The target is a STAS domain-containing protein, shown here as: MNGSARFDADKGCLVIEGELTIYQASEVSEALRNAFDTGKLRHIDLSGVTELDTAGLQLLLLAKRLRTPRDEAIEVLNYSQPVWDMLSLAGVAPKAELLPAMESQR
The starting design is a two-helix minibinder of 77 residues: MSERERRRRKLRELIRQAKRHKKQAKEIIDQLLRELAASKDPEERREIRRKIRVFRDDILANNDAFIEHLRERLAAA

Modelled complex:
């Protein structure tokens, strides 16, 4: 197992680390659904993701469609470089306060 | 190669990857169905069914729409 997902219920944060690919899809999807079912899921932290493929991206897009009991979107926090690159290429805009590395070079 | 051409090439690679994942998910489901047929442990069977649902519902069911999204990105790039 080259990836992991754990839910910090006190912070409402699902933390995903390592590889997020088709080979991690069942475990990450279960972790996401279990976290969502608590009603406490608010954030997903991707800072530790080392690899992302299109299957992993499909799971992230599913998570972005979820809504809290108060009808709020789940926020995707911190991106690793592989995640940032994939989101930018696929046209899934990251949050503005997590500015892309290319913009910081100006 | 221009940045536009590089982005378009990468998008085409993502589309090919998504199509390959469609085939992989079907193959994974087929293997899981064989494992399910051989299993007699209720807990093991429940885990196998859960995995099948992920590949069917979270990967295969969304795959065509995801590919179309990438094609729209490519056309706009």
């Amino acid at each position: 197992m080259n990836g992991s997902a754990r839910f910090d219920a006190d912070k409402g944060c699902l933390v995903i680390e390592g590889e997020l690919t088709i080979y991690q899809a069942s475990e990450v999807s279960e972790a996401l659904r279990n976290a969502f079912d608590t009603g406490k899921l608010r954030h997903i932290d991707l800072s530790g993701v080392t690899e992302l493929d299109t299957a992993g991206l499909q799971l992230l897009l599913l998570a972005k469609r979820l809504r809290t009991p108060r009808d709020e979107a789940i926020e995707v926090l911190n991106y690793s470089q592989p995640v940032w690159d994939m989101l930018s290429l696929a046209g899934v805009a990251p949050k503005a306060e997590l500015l892309p590395a290319m913009e910081s070079q100006r | 190669m221009s940045e536009r051409e590089r982005r378009r090439r990468k998008l085409r690679e993502l589309i090919r990857q998504a199509k390959r994942h469609k085939k992989q998910a079907k193959e994974i489901i087929d293997q899981l169905l064989r494992e399910l047929a051989a299993s007699k442990d209720p807990e093991e069977r429940r885990e196998i069914r859960r995995k099948i649902r992920v590949f069917r519902d979270d990967i295969l069911a969304n795959n065509d729409a995801f590919i179309e999204h990438l094609r729209e990105r490519l056309a706009a790039a």

In the starting model, binder helix 1 and helix 2 both lay against the target. Three kinds of target surface mattered. One was greasy, with Leu57, Leu59, Leu61, Leu62, Met86 and Leu89. One was small and mixed, with Ala25, Ser26, Ser29, Thr54 and Ala55. The third was charged: Glu30, Arg33 and Asp53. The binder met the greasy surface with Leu11, Leu14 and Phe66, and the charged groups with Arg50, Asp58 and His21.

Everything here, structures and outcomes alike, was computed from predicted interfaces, and nothing was measured in a laboratory. Each step altered the best design so far, and its mutations were carried forward only if predicted affinity rose.

The first step changed lysine 51 to tyrosine, in helix 2. Predicted affinity fell, and the mutation was dropped. Lys51 had made little contact with the target's Ser26, whereas Tyr51 packed against it. Meanwhile the binder's Arg50 lost its packing on the target's Glu30. The new aromatic contact, made to a small polar residue, probably did not repay that loss.

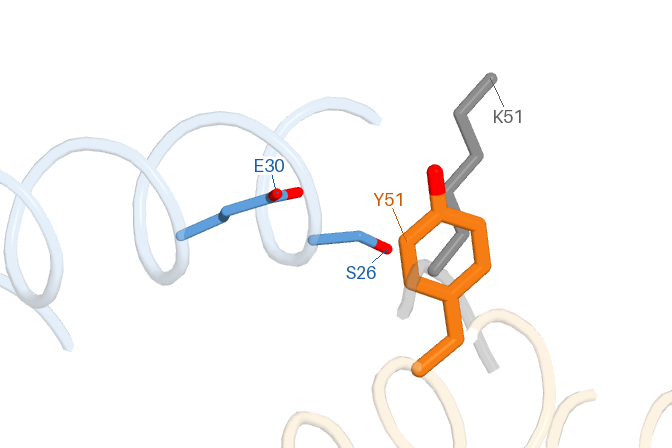
Close-up of lysine 51 to tyrosine, with the old side chain in gray, the new one in orange, and target residues Ser26 and Glu30 in blue. Dashes in these pictures mark polar contacts in a single prediction; the description keeps to bonds found in a majority of the models.

Next came a pair of mutations, leucine 11 to glycine in helix 1 and isoleucine 59 to asparagine in helix 2. Predicted affinity dropped a long way, so neither was kept. Leu11 had packed on the target's Leu89. Ile59 had packed on the target's Ala55, while its backbone hydrogen-bonded to the target's Gln58. With both changed, the model could no longer place the binder reliably, so the new contacts cannot be read. Losing two greasy side chains at once is a likely cause, but the blame cannot be divided.

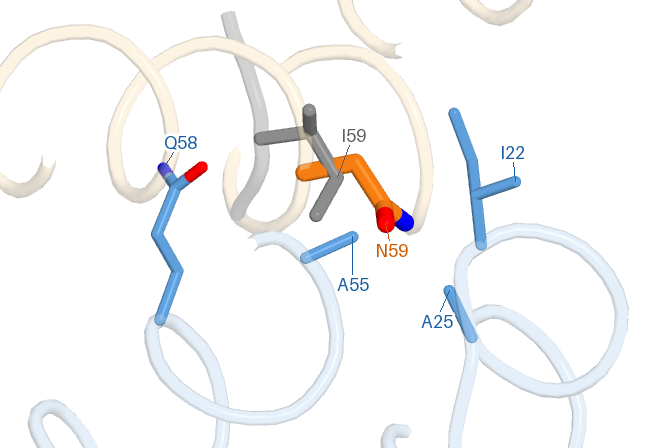
Close-up of isoleucine 59 to asparagine, laid onto the earlier design's position, with target residues Ile22, Ala25, Ala55 and Gln58.

The following step took phenylalanine 66, in helix 2, to tyrosine. This lowered predicted affinity, and Phe66 stayed. It had packed on the target's Thr54, Leu57, Gln58 and Leu61; Tyr66 kept only Thr54 and Leu57, and the binder's Leu14 lost its contact with Thr54. The added hydroxyl probably suited this largely greasy patch poorly.

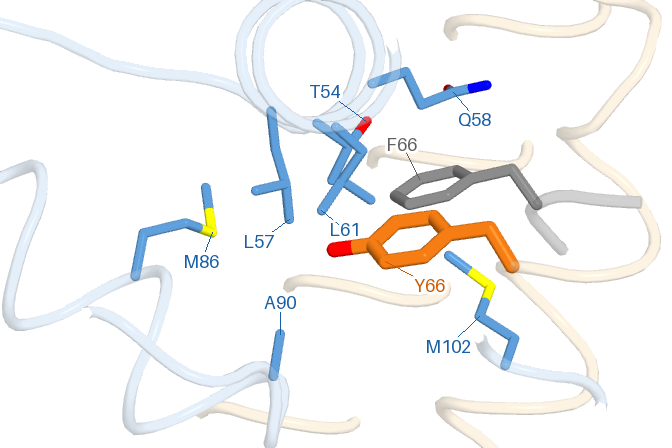
Close-up of phenylalanine 66 to tyrosine, with target residues Thr54, Leu57, Gln58, Leu61, Met86, Ala90 and Met102.

Leucine 11 to asparagine and valine 54 to leucine were then tried together. The result was a large fall in predicted affinity, and the starting design remained the best so far. Asn11 made hardly any contact with the target's Leu89. In helix 2, Val54 had packed on the target's Ala25, Ser26 and Ser29, but Leu54 reached only Ser26. The binder's Gln17 also lost a hydrogen bond to Thr54. A polar side chain facing Leu89 was probably a poor match, though the share owed to Leu54 is unknown.

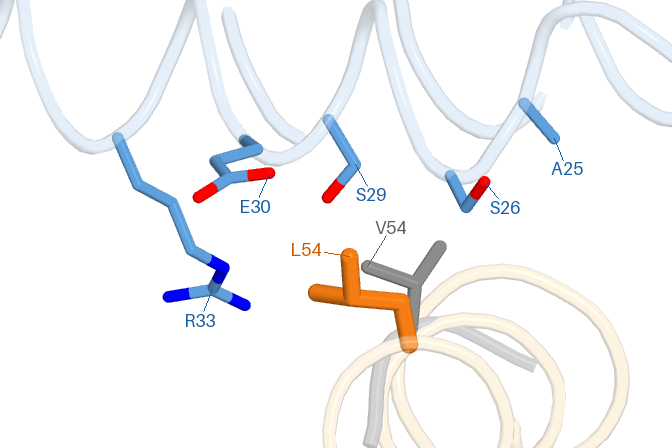
Close-up of valine 54 to leucine, with target residues Ala25, Ser26, Ser29, Glu30 and Arg33.

Another single mutation followed, aspartate 58 to tyrosine in helix 2. Predicted affinity again fell sharply, and Asp58 was retained. It had hydrogen-bonded to the target's Ser29 and formed a salt bridge with Arg33, besides packing on Leu59 and Leu62. Tyr58 still packed on both leucines and on Ser29, but the polar links were gone. The likeliest reason is the loss of a negative charge opposite Arg33, which now had the binder's like-charged Arg50 nearby.

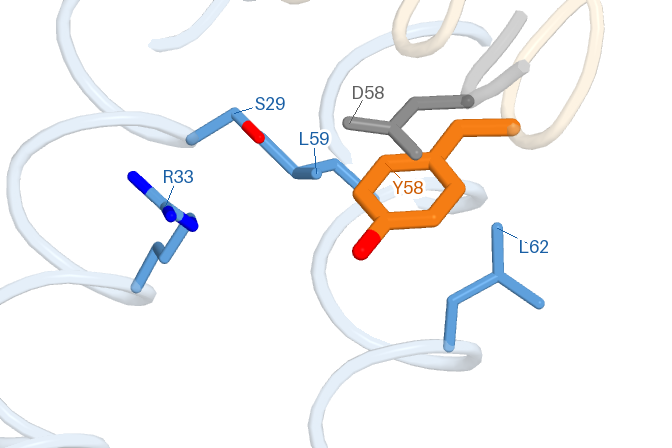
Close-up of aspartate 58 to tyrosine, with target residues Ser29, Arg33, Leu59 and Leu62.

Position 66 was changed once more, this time from phenylalanine to lysine. Predicted affinity fell far below that of the best design so far, which was left as it was. Lys66 packed on the target's Thr54, Leu57 and Gln58 and gained a hydrogen bond to the backbone of Thr54, but lost Leu61. Setting a charge beside leucines probably cost more than the new hydrogen bond returned.

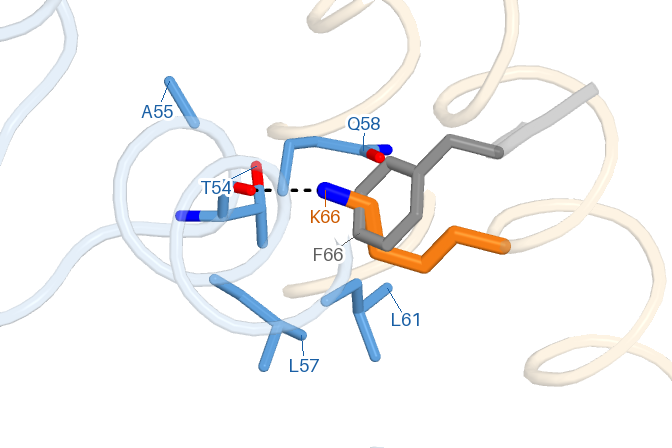
Close-up of phenylalanine 66 to lysine, with target residues Thr54, Ala55, Leu57, Gln58 and Leu61.

The next step paired valine 54 to histidine with phenylalanine 66 to histidine. Together they brought a steep fall in predicted affinity and were rejected. His54 kept the target's Ala25 and Ser26 but lost Ser29. His66 hydrogen-bonded to the backbone of Thr54 and packed on Leu57 and Gln58, giving up Leu61. The binder's Asp58 also lost its packing on Leu59 and Leu62. Two more polar side chains in greasy contacts probably hurt, but the pair does not show which mattered more.

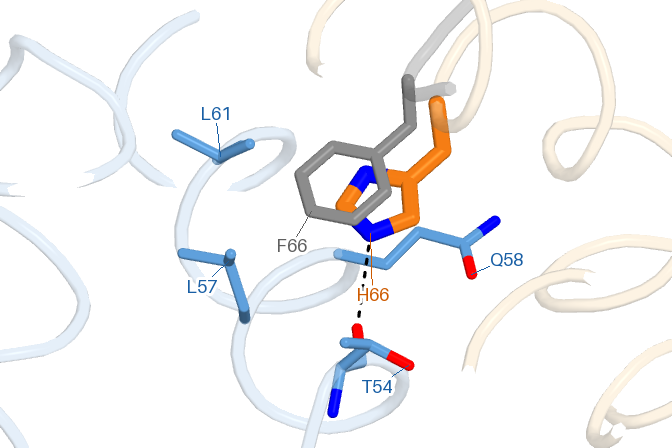
Close-up of phenylalanine 66 to histidine, with target residues Thr54, Leu57, Gln58 and Leu61.

Arginine 73, in helix 2, was then changed to glutamine. Predicted affinity rose, and Gln73 became part of the best design so far. Arg73 had hydrogen-bonded to the backbone of the target's Ser88 and Leu89 and packed on Ala90 and Gly91; Gln73 kept only the packing on Ala90. In exchange, the binder's Arg7 gained a hydrogen bond to the backbone of Leu89. That may have made up part of the loss, but the contacts do not really explain a gain.

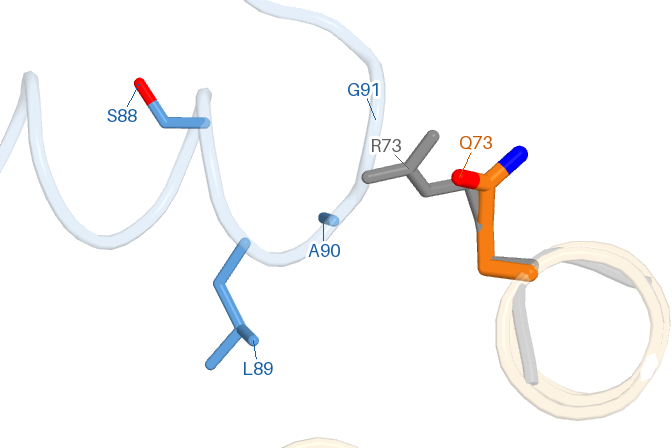
Close-up of arginine 73 to glutamine, with target residues Ser88, Leu89, Ala90 and Gly91.

On this new background, asparagine 63 and phenylalanine 66, both in helix 2, were each changed to leucine. Predicted affinity fell heavily, so both went back. Asn63 had hydrogen-bonded to the target's Gln58, while Leu63 merely packed on it. Leu66 kept Thr54, Leu57 and Gln58 but not Leu61. The binder's Val54 also lost Ala25 and Ser29. The missing hydrogen bond and the smaller side chain at 66 may both have counted; the step cannot separate them.

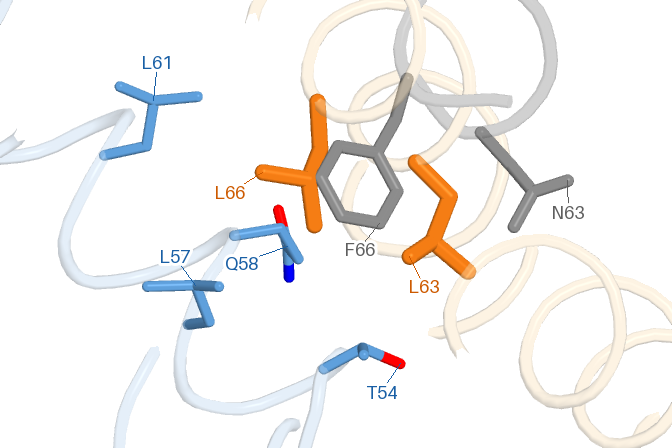
Close-up of asparagine 63 to leucine and phenylalanine 66 to leucine, with target residues Thr54, Leu57, Gln58 and Leu61.

Leucine 11 to alanine came next, on its own. Predicted affinity fell by a large margin, and Leu11 was restored. Ala11 had no lasting contact with the target, where Leu11 had packed on Leu89, and the binder's Arg7 lost its hydrogen bond to the Leu89 backbone. Alanine is greasy but short, so size as well as greasiness probably matters here.

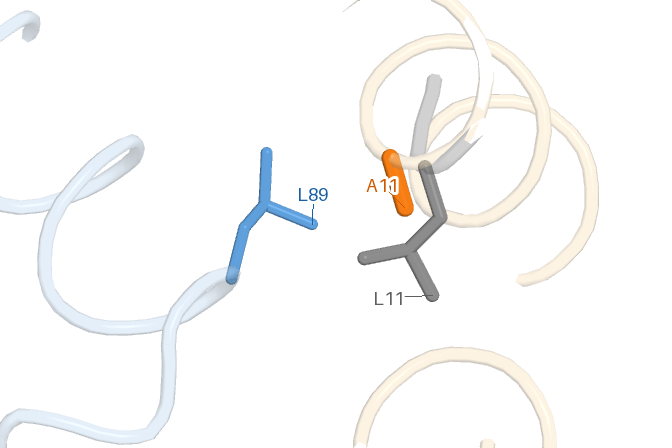
Close-up of leucine 11 to alanine, with target residue Leu89.

The next step joined histidine 21 to asparagine, in helix 1, with phenylalanine 55 to tyrosine, in helix 2. Predicted affinity rose, and both mutations were carried forward. Asn21 kept the hydrogen bonds His21 had made to the target's Asp53 and Thr54, and the packing on Ile22, but lost contact with Ala55. Phe55 had packed only on Ala25; Tyr55 packed on Ile22, Ala25 and Ser26 and hydrogen-bonded to the backbone of Ile22. Tyrosine's mix of ring and hydroxyl probably suited this edge, though the gain belongs to the pair.

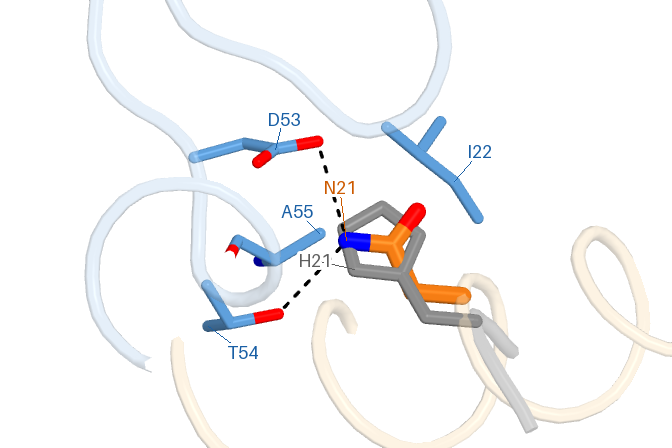
Close-up of histidine 21 to asparagine, with target residues Ile22, Asp53, Thr54 and Ala55.

Lysine 10, in helix 1, was then replaced by phenylalanine. Predicted affinity dropped far below the best so far, and Lys10 stayed. Lys10 had packed on the target's Leu89, and Phe10 packed on both Met86 and Leu89. Yet the binder's Leu11 lost Leu89, and Leu14 lost both Met86 and Leu89. The bulky ring probably took over contacts that the two leucines had been making.

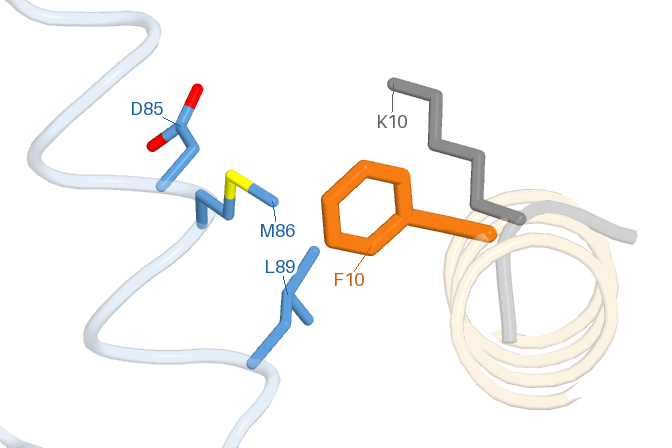
Close-up of lysine 10 to phenylalanine, with target residues Asp85, Met86 and Leu89.

Phenylalanine 66 to methionine was the next mutation. Predicted affinity hardly moved, and Phe66 was kept. Met66 packed on the target's Leu57 and Gln58 but gave up Thr54 and Leu61, while the binder's Ile59 gained packing on Ala25. Methionine is also long and greasy, which probably helped it stand in.

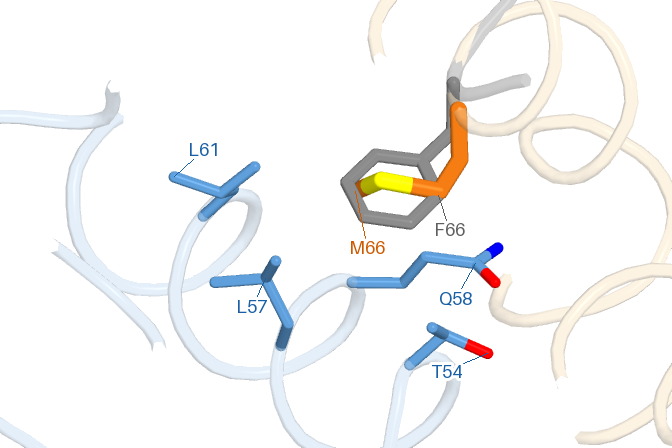
Close-up of phenylalanine 66 to methionine, with target residues Thr54, Leu57, Gln58 and Leu61.

Valine 54 to glycine and asparagine 63 to glutamine were made together. Predicted affinity declined, and the best design so far did not change. Gly54 lost nearly all of Val54's contact with the target's Ala25, Ser26 and Ser29. Gln63 gained a hydrogen bond to Gln58, which Asn63 scarcely touched in this background. That bond evidently did not rescue the pair, and the missing side chain at 54 is a plausible reason.

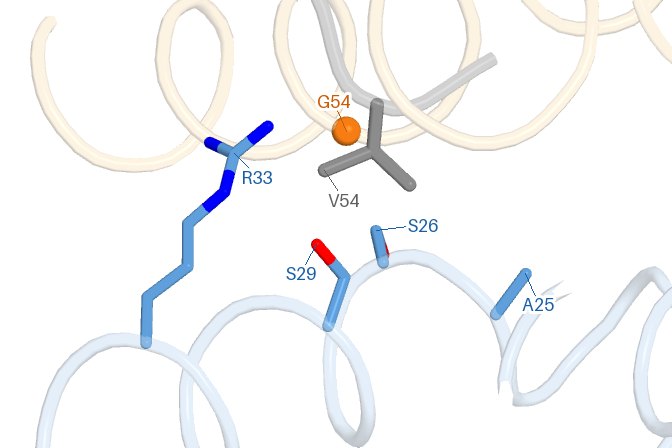
Close-up of valine 54 to glycine, with target residues Ala25, Ser26, Ser29 and Arg33.

Next, asparagine 63 to histidine was combined with phenylalanine 66 to leucine. Predicted affinity stayed about level, so neither was adopted. His63, like Asn63, made little contact with the target's Gln58. Leu66 packed only on Gln58, losing Thr54, Leu57 and Leu61, and the binder's Asp58 lost Leu59. The contacts do not explain why so much lost packing went without a penalty.

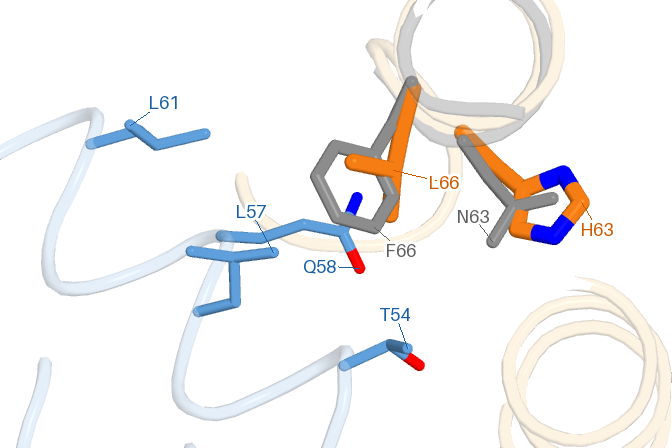
Close-up of asparagine 63 to histidine and phenylalanine 66 to leucine, with target residues Thr54, Leu57, Gln58 and Leu61.

Lysine 10 to valine was then tried with glutamate 47 to glutamine, in helix 2. Predicted affinity fell, and both were discarded. Val10 still packed on the target's Leu89. Glu47 had sat near the like-charged Glu30, and Gln47 removed that clash without making a lasting contact. The binder's Leu14 lost Leu89 and Arg50 lost its packing on Glu30. Those losses probably outweighed any relief in charge.

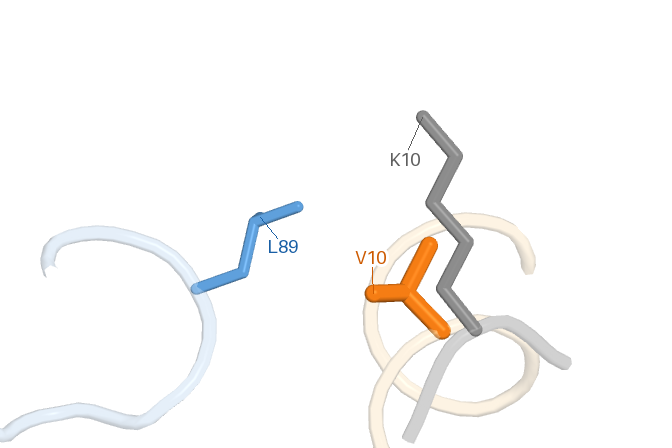
Close-up of lysine 10 to valine, with target residue Leu89.

Asparagine 21 to lysine and glutamate 47 to aspartate followed. Predicted affinity was essentially unchanged, and the best design so far stood. Lys21 formed a salt bridge with the target's Asp53 and packed on it and on Ile22, in place of Asn21's hydrogen bonds to Asp53 and Thr54. Asp47 made no lasting contact. One polar link to Asp53 probably stood in for another.

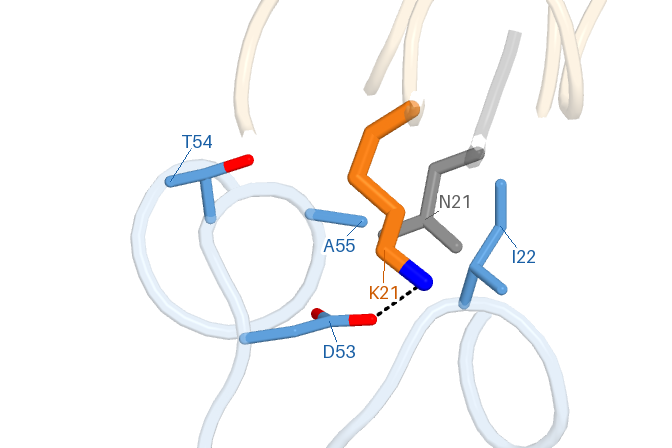
Close-up of asparagine 21 to lysine, with target residues Ile22, Asp53, Thr54 and Ala55.

Valine 54 to serine was next paired with isoleucine 59 to leucine. Predicted affinity fell, and both were set aside. Ser54 packed only on the target's Ser26, losing Ala25 and Ser29. Leu59 kept Ile59's contacts with the target's Ala55 and Leu59 and its backbone hydrogen bond to Gln58, and added packing on Gln58. The smaller, polar serine may have contributed, but the pair leaves this open.

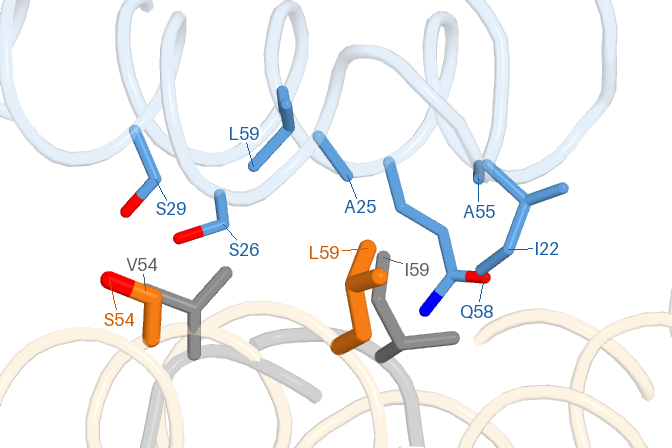
Close-up of valine 54 to serine and isoleucine 59 to leucine, with target residues Ile22, Ala25, Ser26, Ser29, Ala55, Gln58 and Leu59.

Leucine 14 to aspartate, in helix 1, was then made alongside tyrosine 55 to phenylalanine. Predicted affinity fell steeply, and neither was kept. Asp14 held on to the target's Thr54 but lost Met86 and Leu89. Phe55 lost the hydrogen bond to the Ile22 backbone and the packing on Ser26. A charge facing greasy residues is a likely cause, though the loss at 55 may have added to it.

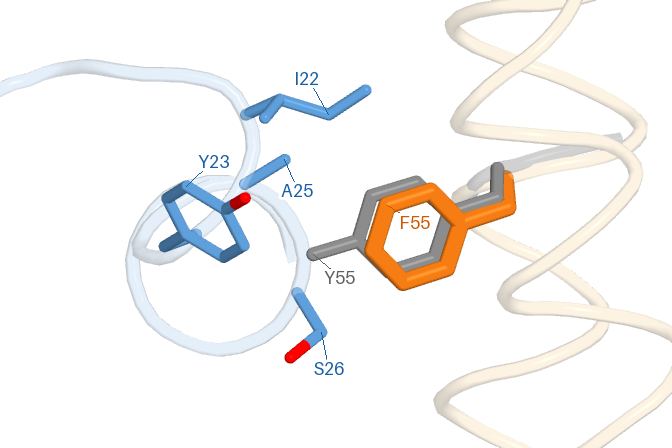
Close-up of tyrosine 55 to phenylalanine, with target residues Ile22, Tyr23, Ala25 and Ser26.

The best design overall was therefore the start with three mutations: arginine 73 to glutamine, histidine 21 to asparagine and phenylalanine 55 to tyrosine. Its predicted affinity was higher than the starting design's, and the model placed it with confidence.

The best design overall: MSERERRRRKLRELIRQAKRNKKQAKEIIDQLLRELAASKDPEERREIRRKIRVYRDDILANNDAFIEHLREQLAAA

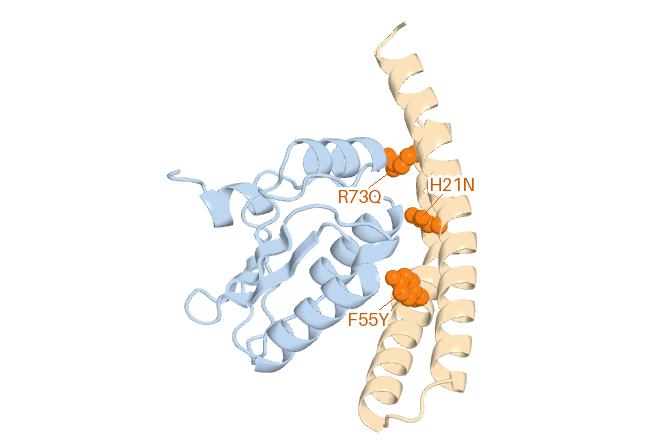
The whole final complex, with the target in pale blue, the binder in pale orange, and the side chains that differ from the start as orange spheres.

For this target, the predictions favored a binder with a greasy core and well-placed polar contacts around it. Leucine 11 was the clearest need: even alanine alone cost a great deal, so the target's Leu89 seems to want a full-sized greasy partner. Leucine 14 probably serves the same patch, though it was tested only in a pair. Lysine 10 beside them was better left alone, since phenylalanine there disturbed both leucines.

Position 66 favored a large greasy side chain. Phenylalanine and methionine scored alike, tyrosine was worse and lysine much worse, while leucine's result varied with its partner mutation and background. Aspartate 58 should keep its negative charge opposite the target's Arg33. Valine 54 looked best as it was, but every replacement there came with a second mutation, so that lesson is tentative.

Near the target's Asp53, asparagine or lysine at position 21 appeared workable, and tyrosine at 55 looked promising beside Ile22, again only from paired changes. Glutamine at 73 was favored on its own, even though it made fewer direct contacts than arginine. The main things to avoid were polar or charged groups against the target's leucines, and bulky additions that pull neighboring side chains off their contacts.